# Mutating a helical minibinder against a nuclear transport factor 2 family protein

The site on this nuclear transport factor 2 family protein from Nocardiopsis alba posed a mixed chemical problem. Aromatic and aliphatic side chains lay among loops bearing both positive and negative charges, so a binder had to cover nonpolar surface while leaving the charged groups with either a partner or access to water.

Target sequence: MVVRMNGETAASAVAGFISIWNERDPKARRAAGERVLAPNVVYVDPEISAEGLAAFDAYVDTWQRSFPGMNFHFKEVRAHHDLVHFEWGFGRPGGEVVAEGWDAMTLGDQGIARVYGFFA

Starting minibinder, 90 residues: MSRAFEEFEEALEKLRELGRKDRPLDPDEEDDLAAAVLQIKRSIRRIAAHSPELLDEVERRLRELAEESPNEGVRVALEFAIEMVRRLAR

The two are predicted to dock like this:
């Protein structure tokens, strides 16, 4: 049964998702992914279509190694039914934002089921 | 030649400059690297969509630069870009 979202629940889901991208310890990152994402999560952005936790984690690892010291942050979370949309920024903490974008997510019984990312 | 390929070449030259630095990059240089990598990724997406016949040349240029760059951070970024080209060429 999908629980109907409110703004606080949606913000928590986004915070959990973003925390995966900002966690550089591989064990902690995989554990966060297991808590937040459905086992059969599908993650799609302009660069990749990844299915499952392992494929998603591998892509996050590659991104983190390419951008040492840089983290995501989020703002402007909106939600209705099981859909969540948020804006994100990317850059060094305390520094300039060097990339921005938006994600749409669907929430399922076992966690975040689908993520569709767009870059500005 | 497409505008996307011109953007790719511009970012590739920035990566070449950073790649010659046989030392860890400082924070300003890391920001420059990140900007160049993001431009490379944008240009690859546009090339894949509009001029996919150029992807083999893009991959060749990225591999060549990775082989000649002493800077490890730049090599890692180039490997990421190469993986993207291969995914989009499928």
């Amino acid at each position: 049964m999908v629980v109907r979202m409110n703004g606080e629940t949606a913000a928590s889901a986004v915070a959990g998702f973003i925390s995966i991208w900002n966690e550089r310890d591989p064990k902690a990152r995989r554990a966060a992914g297991e808590r937040v994402l459905a086992p059969n999560v599908v993650y799609v952005d302009p660069e990749i279509s990844a299915e499952g936790l392992a494929a998603f984690d591998a892509y996050v690892d590659t991104w983190q190694r390419s951008f040492p010291g840089m983290n995501f942050h989020f703002k402007e979370v909106r939600a209705h039914h099981d859909l969540v949309h948020f804006e994100w920024g990317f850059g060094r903490p305390g520094g300039e934002v060097v990339a921005e974008g938006w994600d749409a997510m669907t929430l399922g019984d076992q966690g975040i089921a689908r993520v569709y990312g767009f870059f500005a | 030649m497409s505008r996307a390929f011109e953007e790719f070449e511009e970012a590739l030259e920035k990566l070449r400059e950073l790649g010659r630095k046989d030392r860890p990059l400082d924070p300003d240089e890391e920001d420059d690297l990140a900007a160049a990598v993001l431009q490379i990724k944008r240009s690859i997406r546009r090339i894949a969509a509009h001029s996919p016949e150029l992807l083999d040349e893009v991959e060749r240029r990225l591999r060549e630069l990775a082989e000649e760059s002493p800077n490890e951070g730049v090599r890692v970024a180039l490997e990421f870009a190469i993986e993207m080209v291969r995914r989009l060429a499928r």

All structures and outcomes here were computed predictions of binding, and none was measured. Each candidate carried one binder mutation and was compared with the parent, the best design up to that point.

## Candidate 1: p.Arg45Tyr

Arg45, on binder helix 2, lay against target Pro46 and Phe119 and formed a salt bridge with target Glu47. The tyrosine candidate ranked lower. Only the Pro46 contact survived, suggesting that a rigid, neutral ring could not follow arginine's path across this surface.

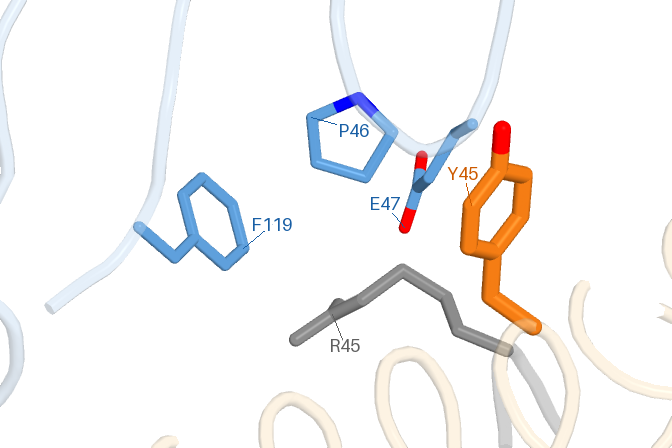
The p.Arg45Tyr site, with the old side chain in gray, the new one in orange, and target Pro46, Glu47 and Phe119 in blue. These views use one predicted model apiece and draw its polar contacts as dashes; the description keeps to bonds found in a majority of the models.

## Candidate 2: p.Asp31Asn

On helix 2, binder Asp31 formed a salt bridge with target Arg92. Substituting the neutral amide left the ranking about the same. Asn31 only grazed target Met70, Arg92 and Val98, so the ion pair probably contributed little net stability.

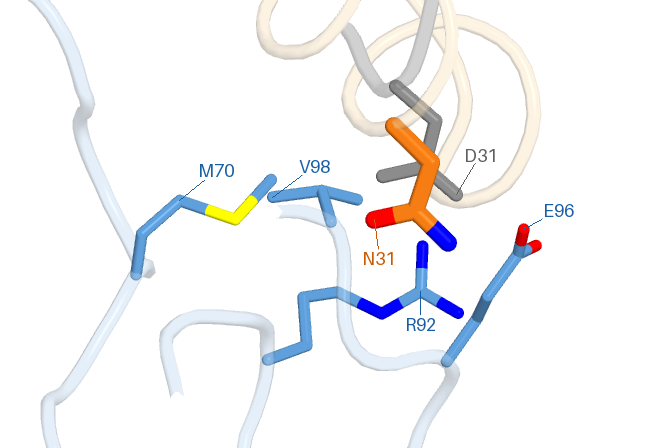
The p.Asp31Asn site beside target Met70, Arg92, Glu96 and Val98.

## Candidate 3: p.Leu38Asn

Binder Leu38, on helix 2, rested on target Phe67, Val98 and Ala99. Asparagine was predicted to destabilize the complex severely. The candidate could not be placed reliably on the target, leaving its contacts unknown. A polar amide would plausibly pay to shed water on this hydrophobic patch and get little back.

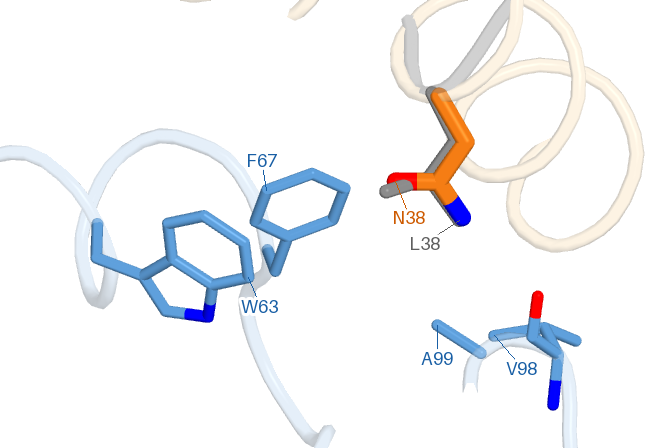
The p.Leu38Asn candidate laid onto the parent's pose, with target Trp63, Phe67, Val98 and Ala99.

## Candidate 4: p.Arg45Phe

Phenylalanine replaced the binder arginine that spanned target Pro46, Glu47 and Phe119. This candidate ranked far lower. The ring touched only Pro46, while binder Leu38 traded target Val98 for Phe119 and binder Arg87 left target Ile48. The aromatic group may have disturbed how the whole binder sat.

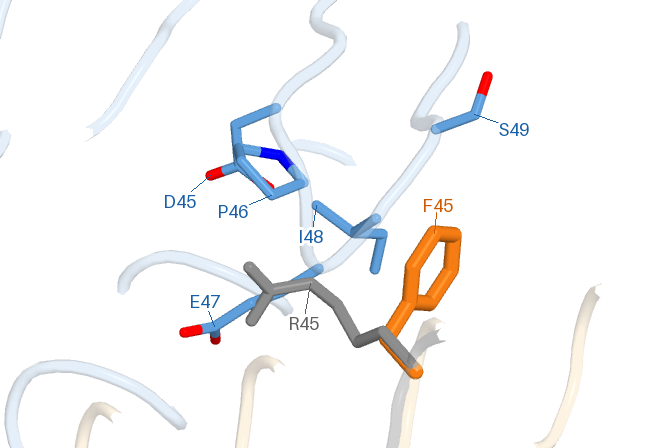
The p.Arg45Phe site, with the parent laid onto the new pose beside target Asp45 through Ser49.

## Candidate 5: p.Met84Gly

Met84, on binder helix 4, leaned on target Glu47. Removing its side chain made no appreciable difference to the ranking. Gly84 had no persistent contact, and target Phe67 gained a contact with binder Phe80 while losing one with binder Lys41. The methionine appeared dispensable.

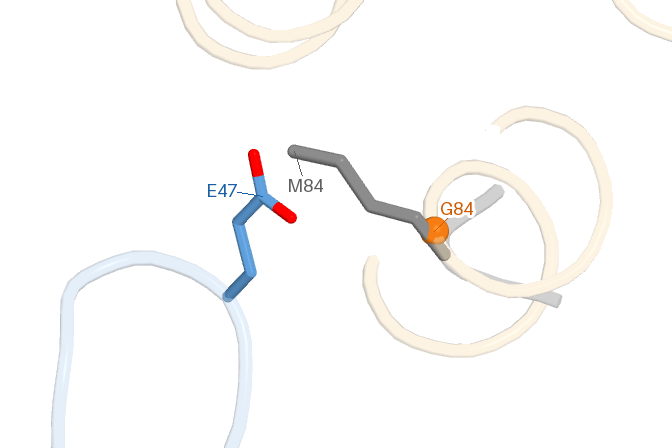
The p.Met84Gly site opposite target Glu47.

## Candidate 6: p.Arg45Met

Binder Arg45, with its salt bridge to target Glu47, gave way to a flexible, uncharged methionine. The mutation was predicted to destabilize the complex. Met45 touched target Pro46 and Glu47 but lacked the ion pair and missed Phe119. Among other shifts, binder Arg87 gained a salt bridge to Glu47 and binder Glu30 lost one to target Arg92, so the cost could not be assigned to a single contact.

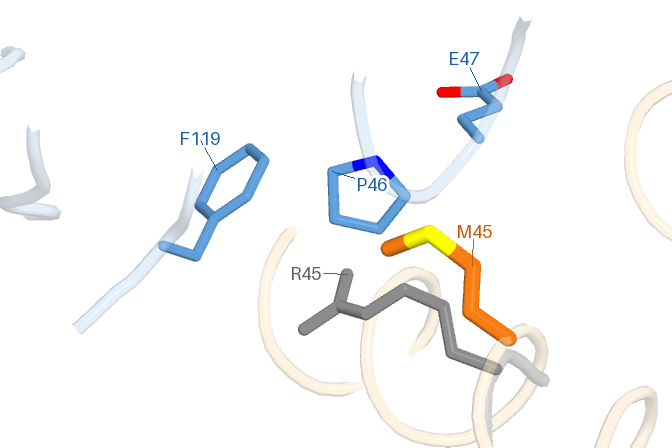
The p.Arg45Met site with target Pro46, Glu47 and Phe119.

## Candidate 7: p.Phe80Gln

Binder Phe80, on helix 4, sat against target Thr62. With glutamine there, the candidate ranked lower. Gln80 still reached Thr62, so the contacts did not explain the drop, although the ring may have buried more nonpolar surface.

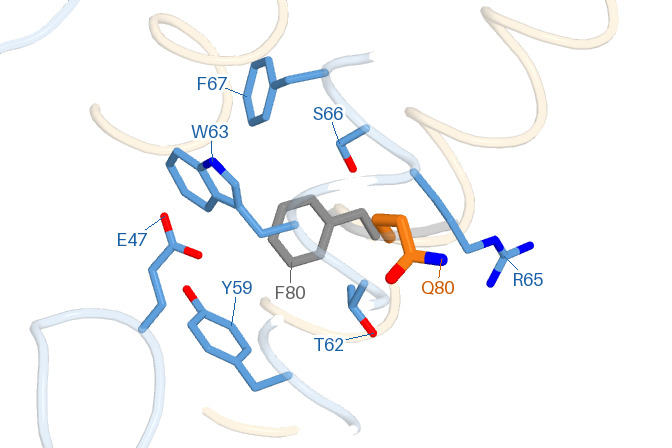
The p.Phe80Gln site near target Thr62, Trp63, Arg65 and Phe67.

## Candidate 8: p.Ala35Arg

Ala35, on binder helix 2, had no consistent contact with the target. Arginine was predicted to stabilize the complex, and this candidate became the parent. Arg35 formed a salt bridge with target Glu96 and lay across target Val98. Its reach and charge apparently outweighed two losses: the bridge from binder Glu30 to target Arg92, and the contact of binder Arg87 with target Ile48.

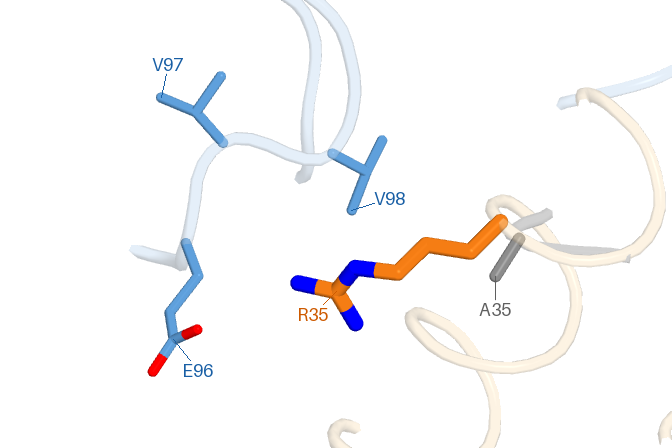
The p.Ala35Arg site beside target Glu96, Val97 and Val98.

## Candidate 9: p.Pro27Leu

Binder Pro27, early in helix 2, hydrogen-bonded through its backbone to target Arg92. The leucine candidate ranked level with the parent. Leu27 lay against Arg92, perhaps exchanging one modest interaction for another.

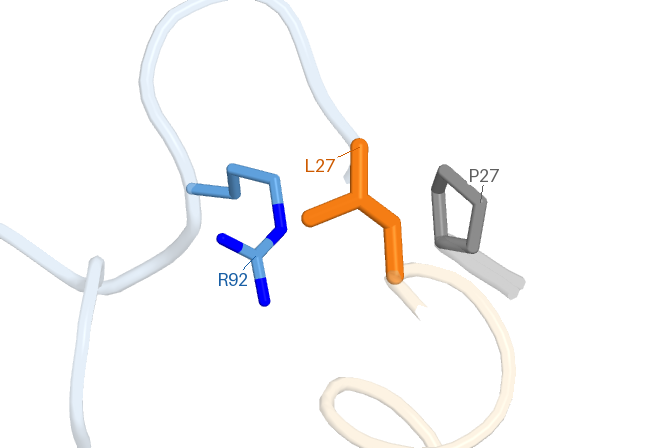
The p.Pro27Leu site next to target Arg92.

## Candidate 10: p.Leu33His

Leu33, also on binder helix 2, made no lasting target contact. Histidine ranked higher and was carried forward. His33 only brushed target Ser66, too little to explain the gain. A more polar residue may simply have suited the edge of the interface.

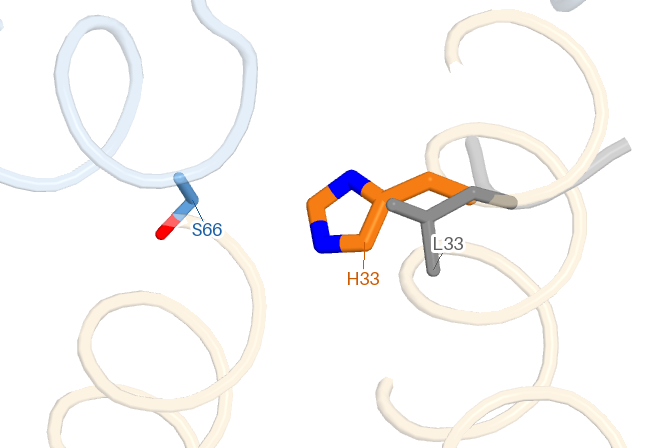
The p.Leu33His site near target Ser66.

## Candidate 11: p.Arg45Leu

In this parent, binder Arg45 contacted target Pro46, Glu47 and Phe119 and retained its salt bridge. Leucine left the predicted stability essentially unchanged. It touched only Pro46, which implied that the salt bridge was not indispensable, at least with a compact aliphatic replacement in this background.

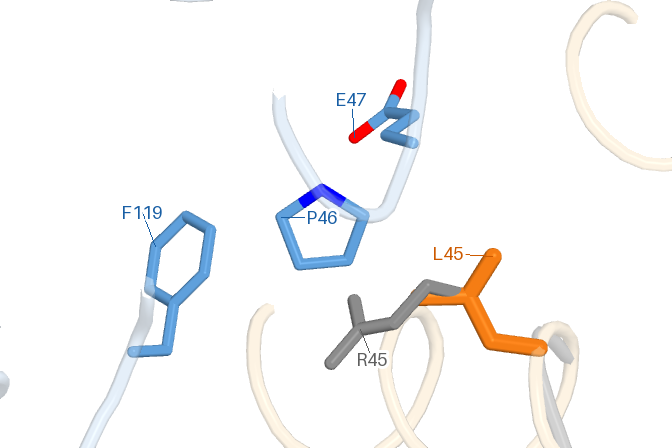
The p.Arg45Leu site facing target Pro46, Glu47 and Phe119.

## Candidate 12: p.Glu30Lys

Binder Glu30, on helix 2, now only skimmed target Pro68, Met70 and Arg92. Reversing its charge scarcely moved the ranking. Lys30 lay along Arg92, while binder Asp31 met target Val98 and approached the like charge of target Glu96. Added packing and repulsion may have cancelled.

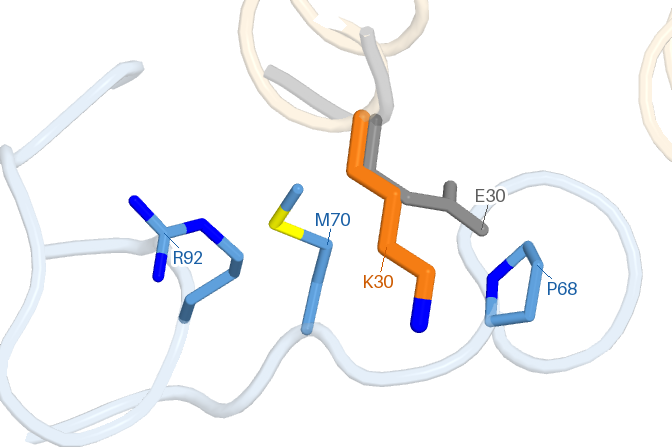
The p.Glu30Lys site among target Pro68, Met70 and Arg92.

## Candidate 13: p.Arg45Tyr

Tyrosine again displaced binder Arg45 from target Pro46, Glu47 and Phe119, now in a parent carrying Arg35 and His33. A large destabilization was predicted. Tyr45 kept only Pro46, just as leucine had, so the ring's bulk or shape was a likelier cause than lost charge alone.

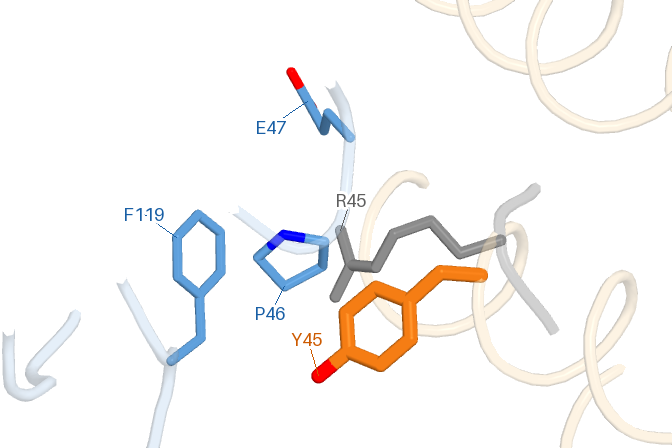
The p.Arg45Tyr site alongside target Pro46, Glu47 and Phe119.

## Candidate 14: p.Met84Arg

Binder Met84, which touched target Glu47, became arginine. The candidate ranked about even with the parent. Arg84 formed a salt bridge with Glu47 and a hydrogen bond to its backbone. However, binder Lys41 lost its own bridge to Glu47, and binder Arg45 lost packing against target Glu47 and Phe119. The cations seemed to compete for one carboxylate.

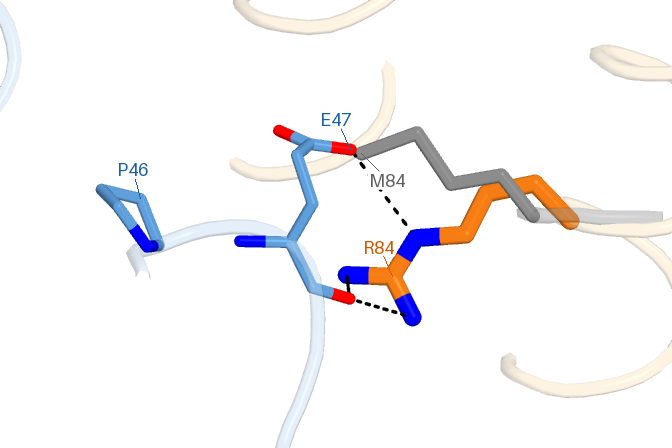
The p.Met84Arg site with target Pro46 and Glu47.

## Candidate 15: p.Glu30Leu

Leucine replaced binder Glu30 at the fringe of target Pro68, Met70 and Arg92. This candidate ranked higher and became the parent. Leu30 settled against Pro68 and Arg92, probably because a branched hydrocarbon matched the proline ring and the nonpolar stem of arginine better than either charged residue had.

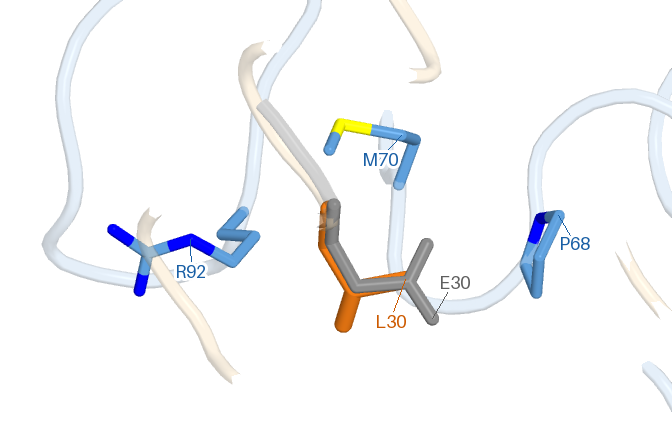
The p.Glu30Leu site beside target Pro68, Met70 and Arg92.

## Candidate 16: p.Pro27Gly

Binder Pro27 now rested on target Arg92 as well as hydrogen-bonding to it. Glycine had a neutral effect on the ranking. The backbone hydrogen bond persisted without the ring, suggesting that the side chain added little.

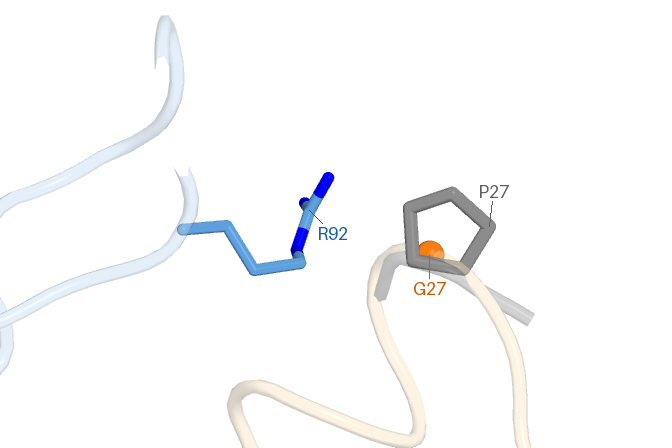
The p.Pro27Gly site and target Arg92.

## Candidate 17: p.Leu30Tyr

Binder Leu30, seated against target Pro68 and Arg92, was enlarged to tyrosine. The result ranked far below the parent. Tyr30 kept Arg92 but exchanged Pro68 for target Met70, and binder Lys41 lost contact with target Trp63. The ring may have been too large to fit without shifting helix 2.

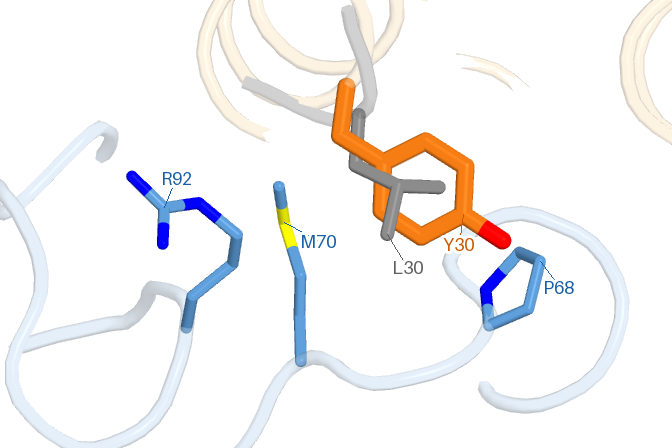
The p.Leu30Tyr site with target Pro68, Met70 and Arg92.

## Candidate 18: p.Leu38Pro

In this parent, binder Leu38 covered target Trp63, Phe67 and Val98. Proline was predicted to destabilize the complex greatly. Pro38 held no stable contact, binder Lys41 left Trp63 and Phe67, and binder Arg45 lost its salt bridge. New contacts from binder Leu30 and His33 did not compensate. Proline probably both removed a hydrophobic anchor and distorted the helix, since it cannot donate a backbone hydrogen bond.

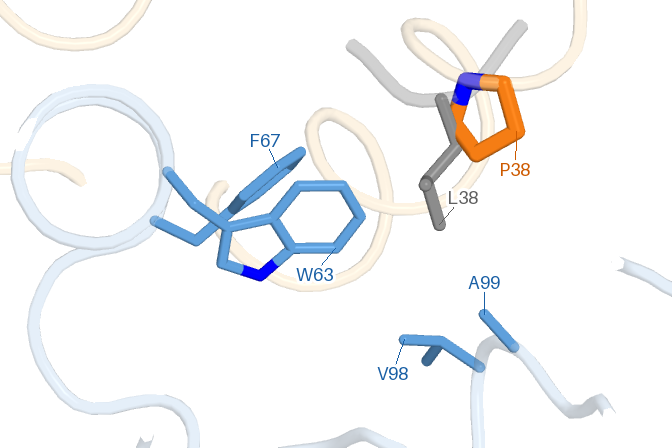
The p.Leu38Pro site over target Trp63, Phe67, Val98 and Ala99.

## Candidate 19: p.Pro27Asp

Aspartate replaced binder Pro27, which met target Arg92 through packing and a backbone hydrogen bond. The ranking held steady, and the parent was retained. Asp27 kept both interactions and added a salt bridge to Arg92, whose benefit was perhaps offset by the cost of desolvating the charges.

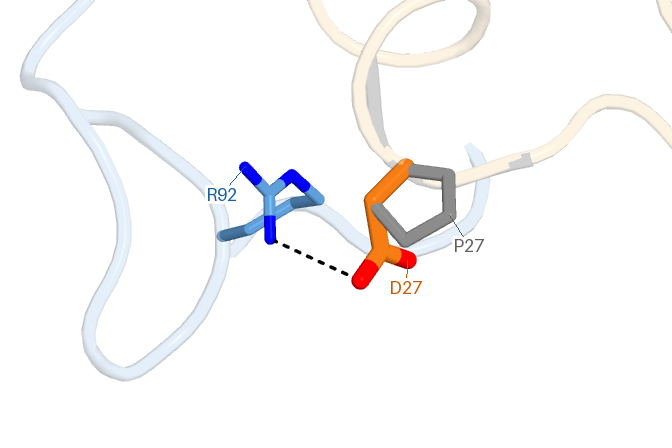
The p.Pro27Asp site facing target Arg92.

## The final design and the target's preferences

The best design was candidate 15, carrying p.Glu30Leu + p.Leu33His + p.Ala35Arg. It ranked far higher than the starting design, and its interface was modelled with confidence.

Final sequence: MSRAFEEFEEALEKLRELGRKDRPLDPDELDDHARAVLQIKRSIRRIAAHSPELLDEVERRLRELAEESPNEGVRVALEFAIEMVRRLAR

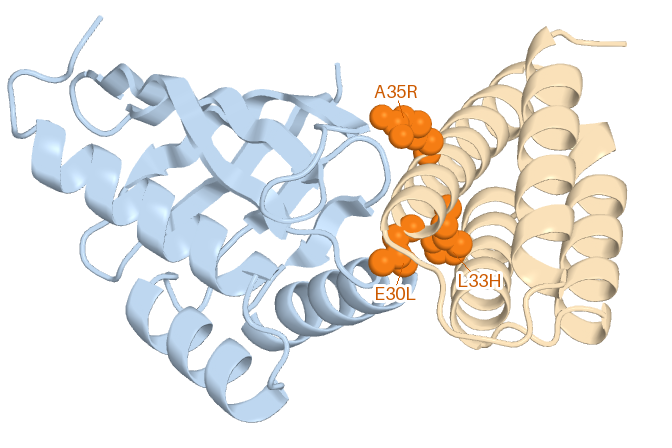
The whole final complex, with the target in pale blue, the binder in pale orange and the mutated side chains as orange spheres.

The predictions favored an intact helix 2 laid over target Trp63, Phe67 and Val98. Binder Leu38 appeared central, and neither asparagine nor proline could replace it. Binder Ala34, Val37 and Lys41 also met Phe67 but were never mutated. On binder helix 4, phenylalanine was preferred to glutamine at position 80.

Around that core, the predictions favored a medium aliphatic residue at binder position 30, against target Pro68 and Arg92, and a long cation at position 35, reaching target Glu96. Histidine was preferred to leucine at binder position 33, where it touched target Pro68 in the final model, though the reason remained uncertain. Binder position 45 suited arginine, tolerated leucine in a later parent and fared worse with methionine in the starting design.

The predictions argued against aromatic rings at binder positions 30 and 45. Binder positions 27, 31 and 84 were indifferent to the mutations tried, and extra salt bridges to target Glu47 or Arg92, both already paired, brought no predicted gain.